Recognition of a bacterial dehydratase by an antibody Fv

A glutamate projected from a helix in the middle of the binding site, a negative charge among largely nonpolar neighbours. It belonged to the target, a 3-hydroxymyristoyl/3-hydroxydecanoyl-(acyl carrier protein) dehydratase from Bacteroidota. All structures and binding effects described here were predicted by computation, and none was measured.

Target sequence: MKYIPQGPPFVMIDELLRTGDTETLTAFTVREGHLFVDNGHFTEPGLMENMAQTAAAGMGKKAEDNQEPVRVGFIGAIKNWQLHRLPVIGDTLNTRISVLHQVMNAHIVQAVITCGGAPVAEAEFKIFLQEA

Starting antibody: VH: DVQLQESGPSLVKPSQTLSLTCSVTGDSISRDSWSWIRKFPGNRLEYMGYVITPYWGYYNPSLKSRISITRDTSKNQYYLDLNSVTTEDTATYYCANRLFKYWGQGTLVTVSA VL: DIVLTQSPATLSVTPGNSVSLSCRASQSVSKSLHWYQQKSHESPRLLIKYASRRASGIPSRFRGRGRGTRFRLSINSVETEDFGMYFCQQLFLALWTFGGGTKLEIK

Backbone model:
């Protein structure tokens, strides 16, 4: 993927389905041998990484569209983490990032992962953009 | 068979920039994310950060703007630059992949006048 | 910042005896906690994934357990090659932090 240029088996996002002013939607299929697969399940660190990289892809797309440099960001906090189930090999995840607030260099986003419309995981992220 | 090797100076003067290279063989660096970790005298490990893309990465907040991690996929290398070093930056520096399955041997960097 | 506190800092043991090492997290990390061994002059080695799953090639005398904020690594019948440093690491919040380590040494 252009905004997240990692190759198999460590791809976290297969497709950037939609971007808007405050929203990003991606698709990702869990594959055998993936970095974040353990005992046939996609793990919590993997789900969080997928959420983070969905946010990064959206920010990269927006920066490109505005002809601005993309700044390095990091997750400063995770709140209201809820895990409904760990995905298994073969599951296709849809991840939606919605920007709730922006205060200075911090972005508060909601992340929701579904599989076939059913809930998988959700959280709130505080993302900080670095100057440089 | 993935192998990582750190290289760079073993002695750096205070206020200078510490620059290290991690050379990766056995796989392309584009197939993983790559991290820098350091071990201080006294055996404390500190995760320094990693990069996902040229535009997105994670840096330890304690290092703030002093740290930069970059990569060159054509050379299959990634790099650490740590600015304005002090004697407190004396440590053994390691490179590792995202989940720390593969580690380099480590390189001791001493910061001394 | 999630702080991991390992105890004891040093543990002296006679080979053949069993030990248990503690790792406490400042907030819940669920099961997203790994254990590493580092012998003198070597790189860290992954022992236990996700609190309780042994990594490939790790002997069954190493067992991990825990969830949330409290985790333990057990080594049954310590062997002479087991002496060295042991670190826990959380993988729950980005910038996966390490504990301060426990030194396992011969009594």
């Amino acid at each position: 993927m252009k905004y997240i240029p990692q190759g198999p088996p460590f791809v976290m996002i297969d497709e950037l389905l939609r971007t808007g002013d405050t929203e990003t939607l991606t698709a990702f299929t869990v594959r055998e041998g993936h970095l974040f697969v353990d005992n046939g399940h996609f793990t919590e660190p993997g789900l969080m990484e997928n959420m983070a990289q969905t946010a990064a892809a959206g920010m990269g797309k927006k920066a490109e569209d505005n002809q601005e440099p993309v700044r390095v960001g990091f997750i400063g906090a995770i709140k209201n983490w809820q895990l409904h189930r760990l995905p298994v090999i073969g599951d296709t995840l849809n991840t939606r990032i919605s920007v709730l607030h922006q205060v200075m260099n911090a972005h508060i986003v909601q992340a929701v992962i579904t599989c076939g419309g059913a809930p998988v995981a959700e959280a709130e992220f505080k993302i900080f953009l670095q100057e440089a | 068979d993935v192998q990582l090797q750190e290289s760079g100076p073993s002695l750096v003067k205070p206020s200078q920039t510490l620059s290290l290279t991690c050379s990766v063989t056995g796989d392309s660096i584009s197939r993983d994310s790559w991290s820098w970790i350091r071990k201080f005298p006294g055996n404390r490990l500190e995760y320094m950060g990693y990069v996902i893309t040229p535009y997105w990465g994670y840096y330890n907040p304690s290092l703030k703007s002093r740290i930069s991690i970059t990569r060159d996929t054509s050379k299959n290398q990634y790099y650490l630059d740590l600015n304005s070093v002090t004697t407190e930056d004396t440590a053994t520096y390691y490179c590792a992949n995202r989940l720390f399955k593969y580690w380099g041997q480590g390189t001791l960097v001493t910061v001394s006048a | 910042d999630i702080v991991l506190t390992q105890s004891p800092a040093t543990l002296s043991v006679t080979p053949g005896n069993s030990v248990s090492l503690s790792c406490r997290a400042s907030q819940s990390v669920s099961k997203s906690l790994h254990w590493y061994q580092q012998k003198s002059h070597e790189s860290p080695r992954l022992l236990i994934k996700y609190a309780s799953r042994r990594a490939s090639g790790i002997p069954s005398r190493f067992r991990g357990r825990g969830r949330g904020t409290r985790f333990r690594l057990s080594i049954n019948s310590v062997e002479t090659e087991d002496f060295g440093m042991y670190f826990c690491q959380q993988l729950f919040l980005a910038l996966w932090t390490f504990g301060g380590g426990t030194k396992l040494e011969i009594k």

Residues are numbered sequentially along each chain, without an antibody numbering scheme. The glutamate, target Glu49, formed a salt bridge with heavy-chain Arg98 and a hydrogen bond with heavy-chain Tyr50. Each round was compared with the reference, the best design up to that point.

Round 1. Heavy-chain Ser30Pro altered a CDR-H1 residue whose backbone hydrogen-bonded to that of target Gly7. Per the model, binding moved neither up nor down, and the edit was dropped. Proline made no steady target contact, while light-chain Tyr50 gained a hydrogen bond to target Thr43. The lost backbone bond was probably worth little.

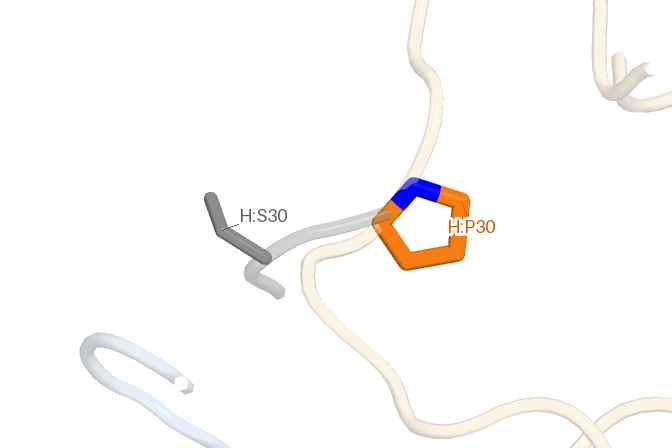
Heavy-chain Ser30Pro, with the old side chain gray and the new one orange; target residues, blue in the close-ups, lie too far away to appear here. Here and below, any dashes link polar atoms that lie close in one sampled model; the text goes by what most predictions agree on, which may be fewer bonds.

Round 2. Light-chain Trp96Leu shrank a CDR-L3 residue that had no steady target contact. Predicted binding held steady, and tryptophan stayed. Leucine made no lasting contact either, suggesting that a smaller nonpolar group could serve here.

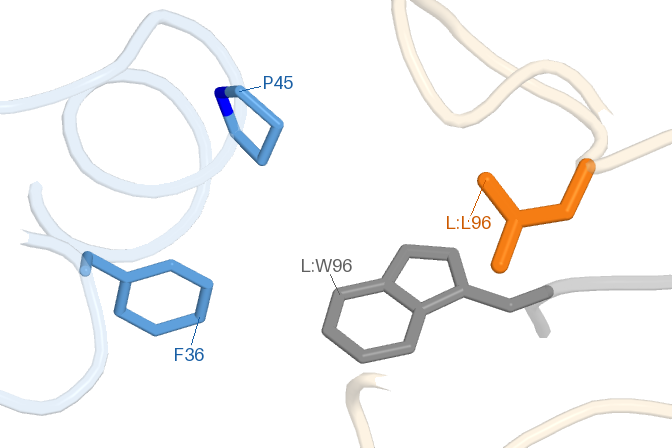
Light-chain Trp96Leu beside target Phe36 and Pro45.

Round 3. Light-chain Trp96Arg put a positive charge at the same position. The reference was predicted to be by far the better binder and was kept. The variant could not be placed on the target with confidence. Since leucine had been tolerated, the likely problem was a charge near the target's nonpolar Phe36 and Pro45, or where the two antibody chains meet.

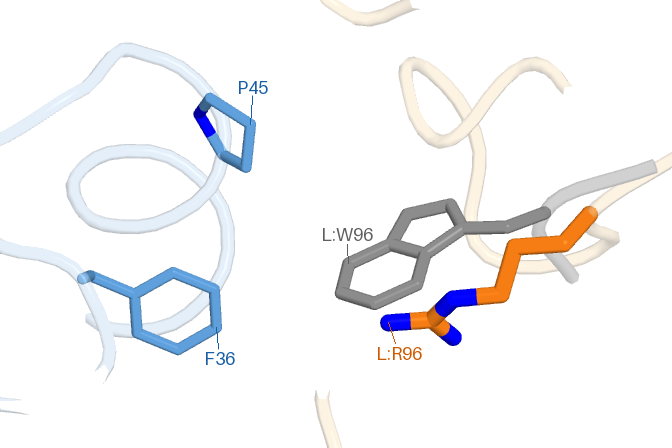
Light-chain Trp96Arg, laid onto the reference pose, with target Phe36 and Pro45.

Round 4. Light-chain Leu93Ser replaced a CDR-L3 leucine that only grazed target Ile78. The edit enhanced predicted affinity, and the variant became the reference. Serine merely brushed target Trp81, but contacts appeared elsewhere: heavy-chain Pro54 against target Pro5, a backbone hydrogen bond between heavy-chain Tyr59 and target Ile75, and the bond from light-chain Tyr50 to target Thr43. Removing poorly used bulk may have let the antibody settle more closely.

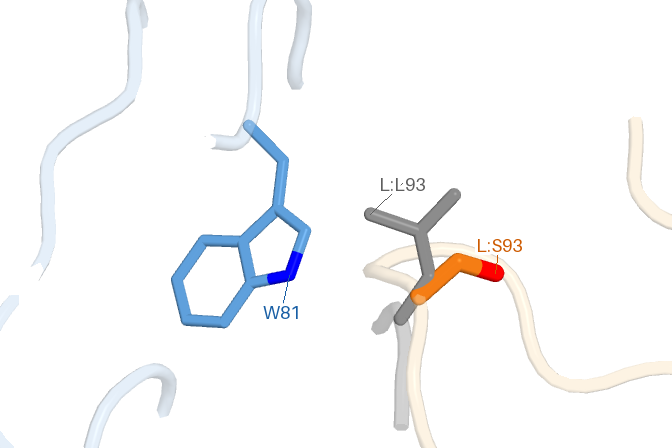
Light-chain Leu93Ser near target Trp81, with the old binder laid onto the new pose.

Round 5. Heavy-chain Tyr58Val and light-chain Phe92Ser removed two aromatic rings. The tyrosine, in CDR-H2, had rested on target Ile75 and Ile78. The phenylalanine, in CDR-L3, had lain against target Glu44, Trp81 and Leu83, with a backbone hydrogen bond to Trp81. Modelled binding moved upward, and both edits were carried forward. Valine still touched target Ile75, while serine kept the backbone bond and added a hydrogen bond to target Glu44. A hydroxyl plausibly suited that carboxylate better than a ring did, although neither edit could be credited separately.

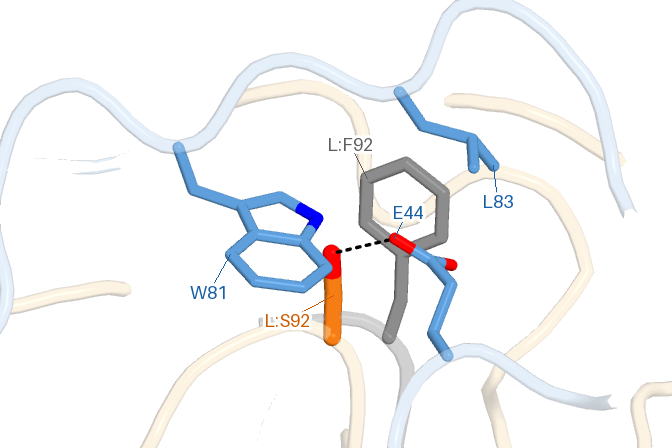
Light-chain Phe92Ser with target Glu44, Trp81 and Leu83.

Round 6. Heavy-chain Ser33Asn and Gly57Leu enlarged a CDR-H1 serine without steady target contacts and a CDR-H2 glycine that bonded, backbone to backbone, with target Ile75. Predicted binding declined, and both were discarded. Yet asparagine hydrogen-bonded to target Gln6 and Glu49, and leucine kept the backbone bond, added another to target Gly73 and touched Phe74. Light-chain Ser92 lost its bond to target Trp81. The contacts did not readily explain the decline, and either edit could have caused it.

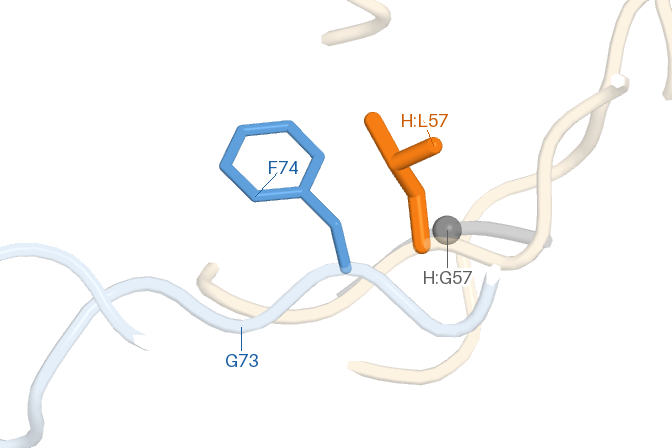
Heavy-chain Gly57Leu with target Gly73 and Phe74.

Round 7. Heavy-chain Ser30Thr added a methyl group to a residue that now scarcely reached target Gly7. The variant was predicted to match the reference and was set aside. Threonine restored the backbone hydrogen bond to Gly7, which, as in round 1, appeared to matter little.

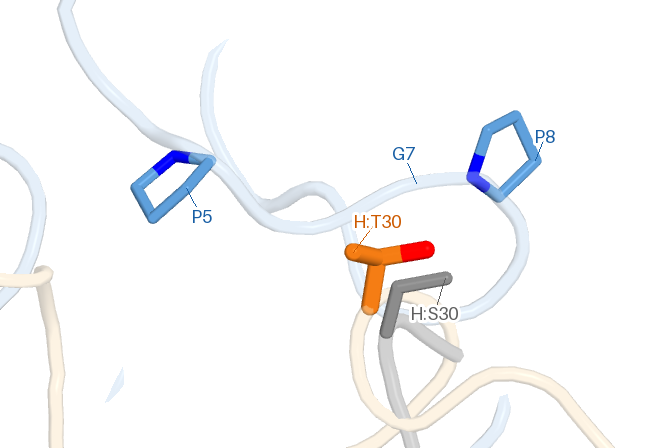
Heavy-chain Ser30Thr with target Pro5, Gly7 and Pro8.

Round 8. Heavy-chain Tyr59Leu changed a CDR-H2 residue that lay against target Phe74 and shared a backbone hydrogen bond with target Ile75. The edit reduced predicted affinity, so tyrosine remained. Leucine preserved both contacts, and heavy-chain Pro61 newly touched target Gly76. A flat aromatic ring may have fitted Phe74 better, though the contacts alone did not show this.

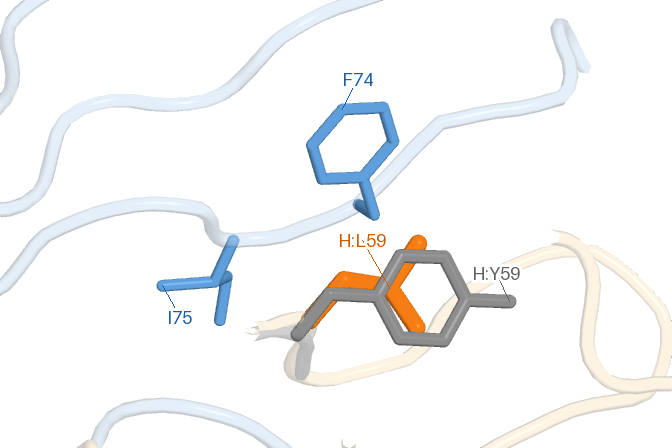
Heavy-chain Tyr59Leu with target Phe74 and Ile75.

Round 9. Light-chain Lys31Arg exchanged one basic side chain for another at a CDR-L1 position with no steady target contact. Computed binding did not shift, and lysine was retained. Arginine also found no stable partner, even with target Asp38 nearby.

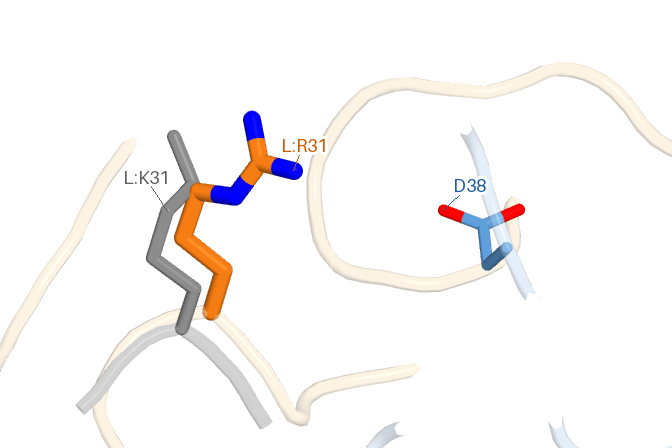
Light-chain Lys31Arg near target Asp38.

Round 10. Heavy-chain Asp32Asn and Tyr50Met were made together. The CDR-H1 aspartate had just brushed target Leu35, whereas the CDR-H2 tyrosine had lain against target Met48 and Glu49 and hydrogen-bonded to the latter. Predicted binding fell sharply, and the pair was rejected. No reliable pose emerged. Methionine lacks the hydroxyl that engaged Glu49, a plausible cause, but removing the aspartate's charge may also have disturbed its loop.

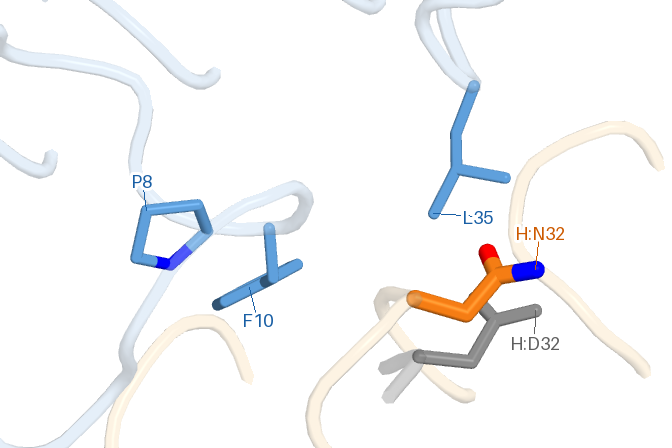
Heavy-chain Asp32Asn with target Pro8, Phe10 and Leu35.

Round 11. Light-chain Leu91Met altered a CDR-L3 residue seated on target Pro45. In the model, the reference remained much the better binder and stayed in place. Methionine still touched Pro45, but light-chain Ser32, Tyr50 and Arg53 lost their packing against target Glu44, Pro45 and Asp38, respectively. Leucine's branched shape may have held this part of the light chain in register.

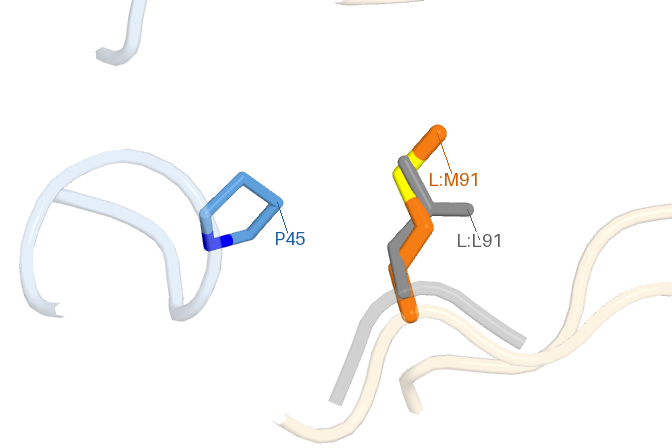
Light-chain Leu91Met against target Pro45.

Round 12. Light-chain Arg53Asn replaced a CDR-L2 arginine that touched target Asp38 and Asn39 and formed a salt bridge with Asp38. The edit was neutral for predicted affinity and was not kept. Asparagine hydrogen-bonded to Asp38, so the charge seemed dispensable.

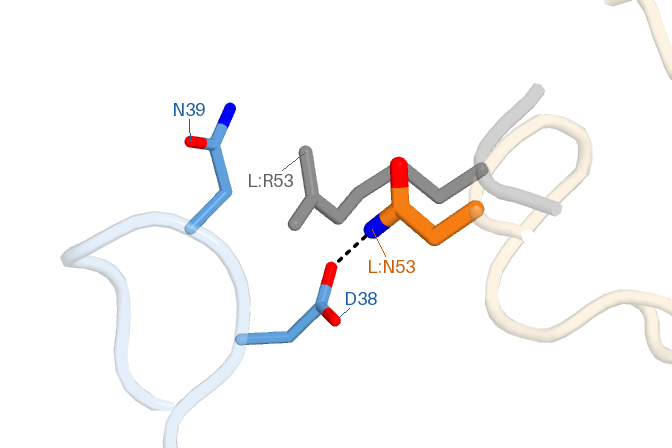
Light-chain Arg53Asn with target Asp38 and Asn39.

Round 13. Light-chain Arg53Gly removed that side chain and its salt bridge altogether. Modelled binding again stayed level, leaving the reference unchanged. Glycine made no steady target contact, so even the asparagine's hydrogen bond had apparently been unnecessary. Exposed ion pairs often contribute little because water competes for both partners.

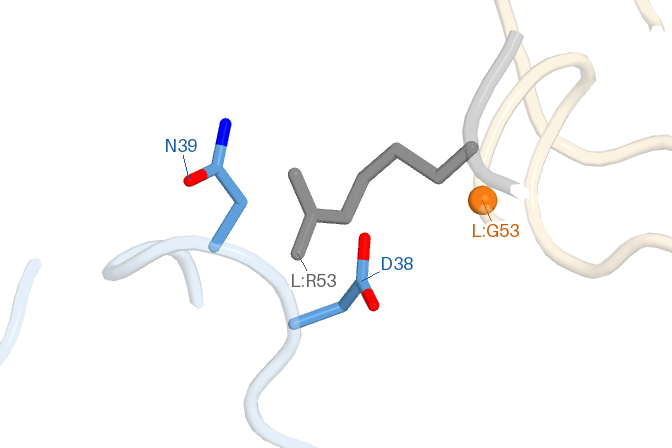
Light-chain Arg53Gly with target Asp38 and Asn39.

Round 14. Light-chain Ala94Leu extended a CDR-L3 residue that touched target Ile78. Predicted binding improved, and the variant became the reference. Leucine reached both Ile78 and Met48 on the target. Light-chain Trp96 traded target Met48 for Pro45, and light-chain Ser92 lost its backbone bond to target Trp81. Better filling of a hydrophobic patch probably outweighed that loss.

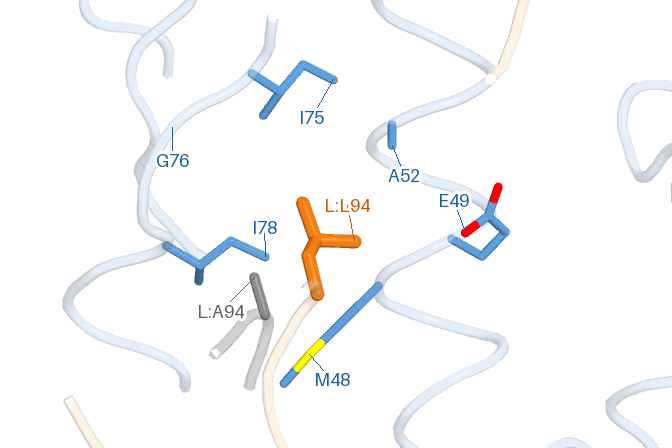
Light-chain Ala94Leu among target residues including Met48, Ile75 and Ile78.

Round 15. Heavy-chain Val58Tyr restored the original ring at a position touching target Ile75, and light-chain Leu91Pro replaced the leucine on target Pro45. The reference was predicted to bind far better, and neither edit was adopted. Tyrosine still met Ile75, but proline hardly reached Pro45. Light-chain Tyr50 also lost Pro45, light-chain Ser92 lost its bond to target Glu44, and heavy-chain Trp56 lost one to the backbone of target Arg71. Round 11 made the loss of leucine the likelier cause, though the edits were not separated.

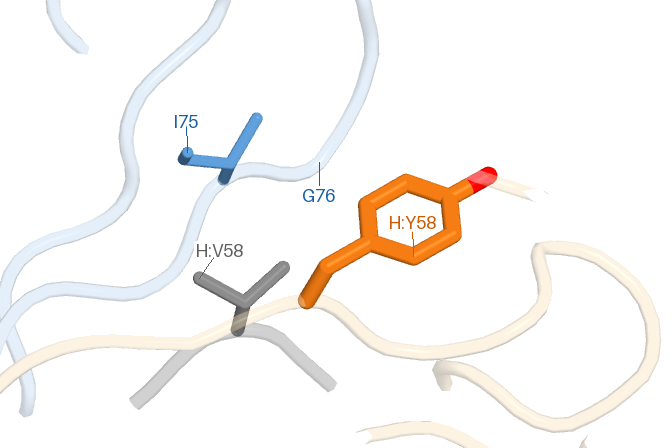
Heavy-chain Val58Tyr with target Ile75 and Gly76.

The best design was the variant from round 14, carrying heavy-chain Tyr58Val and light-chain Phe92Ser, Leu93Ser and Ala94Leu. It had a confidently modelled interface and was predicted to bind far better than the starting antibody.

Final antibody: VH: DVQLQESGPSLVKPSQTLSLTCSVTGDSISRDSWSWIRKFPGNRLEYMGYVITPYWGVYNPSLKSRISITRDTSKNQYYLDLNSVTTEDTATYYCANRLFKYWGQGTLVTVSA VL: DIVLTQSPATLSVTPGNSVSLSCRASQSVSKSLHWYQQKSHESPRLLIKYASRRASGIPSRFRGRGRGTRFRLSINSVETEDFGMYFCQQLSSLLWTFGGGTKLEIK

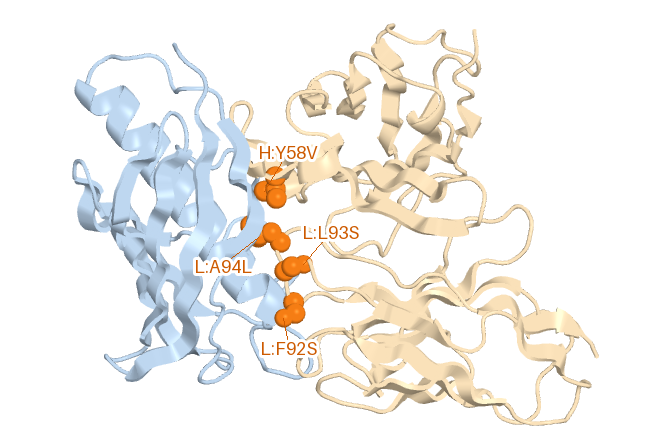
The final complex, with the target pale blue, the binder pale orange and side chains that differ from the start shown as orange spheres.

The predictions favored a binder that met target Glu49 with heavy-chain Arg98 and Tyr50, and ran CDR-H2 along the target strand from Gly73 to Ile75, with an aromatic heavy-chain Tyr59 against Phe74. Heavy-chain Trp56 covered a nonpolar patch including target Ala56, Met59 and Ile127, and heavy-chain Leu99 covered target Leu35 and Phe36, although these two residues, like Arg98, were never varied.

In the light chain, the predictions favored leucine at 91 on target Pro45, leucine at 94 on target Met48 and Ile78, a small polar residue at 93 and a nonpolar one at 96. Serine at 92, facing target Glu44, was favored together with heavy-chain Val58. Heavy-chain position 30 and light-chain positions 31 and 53 tolerated every replacement tried. The changes to avoid were arginine at light-chain 96, replacement of light-chain Leu91, leucine at heavy-chain 59, and the heavy-chain pairs Asp32Asn with Tyr50Met and Ser33Asn with Gly57Leu.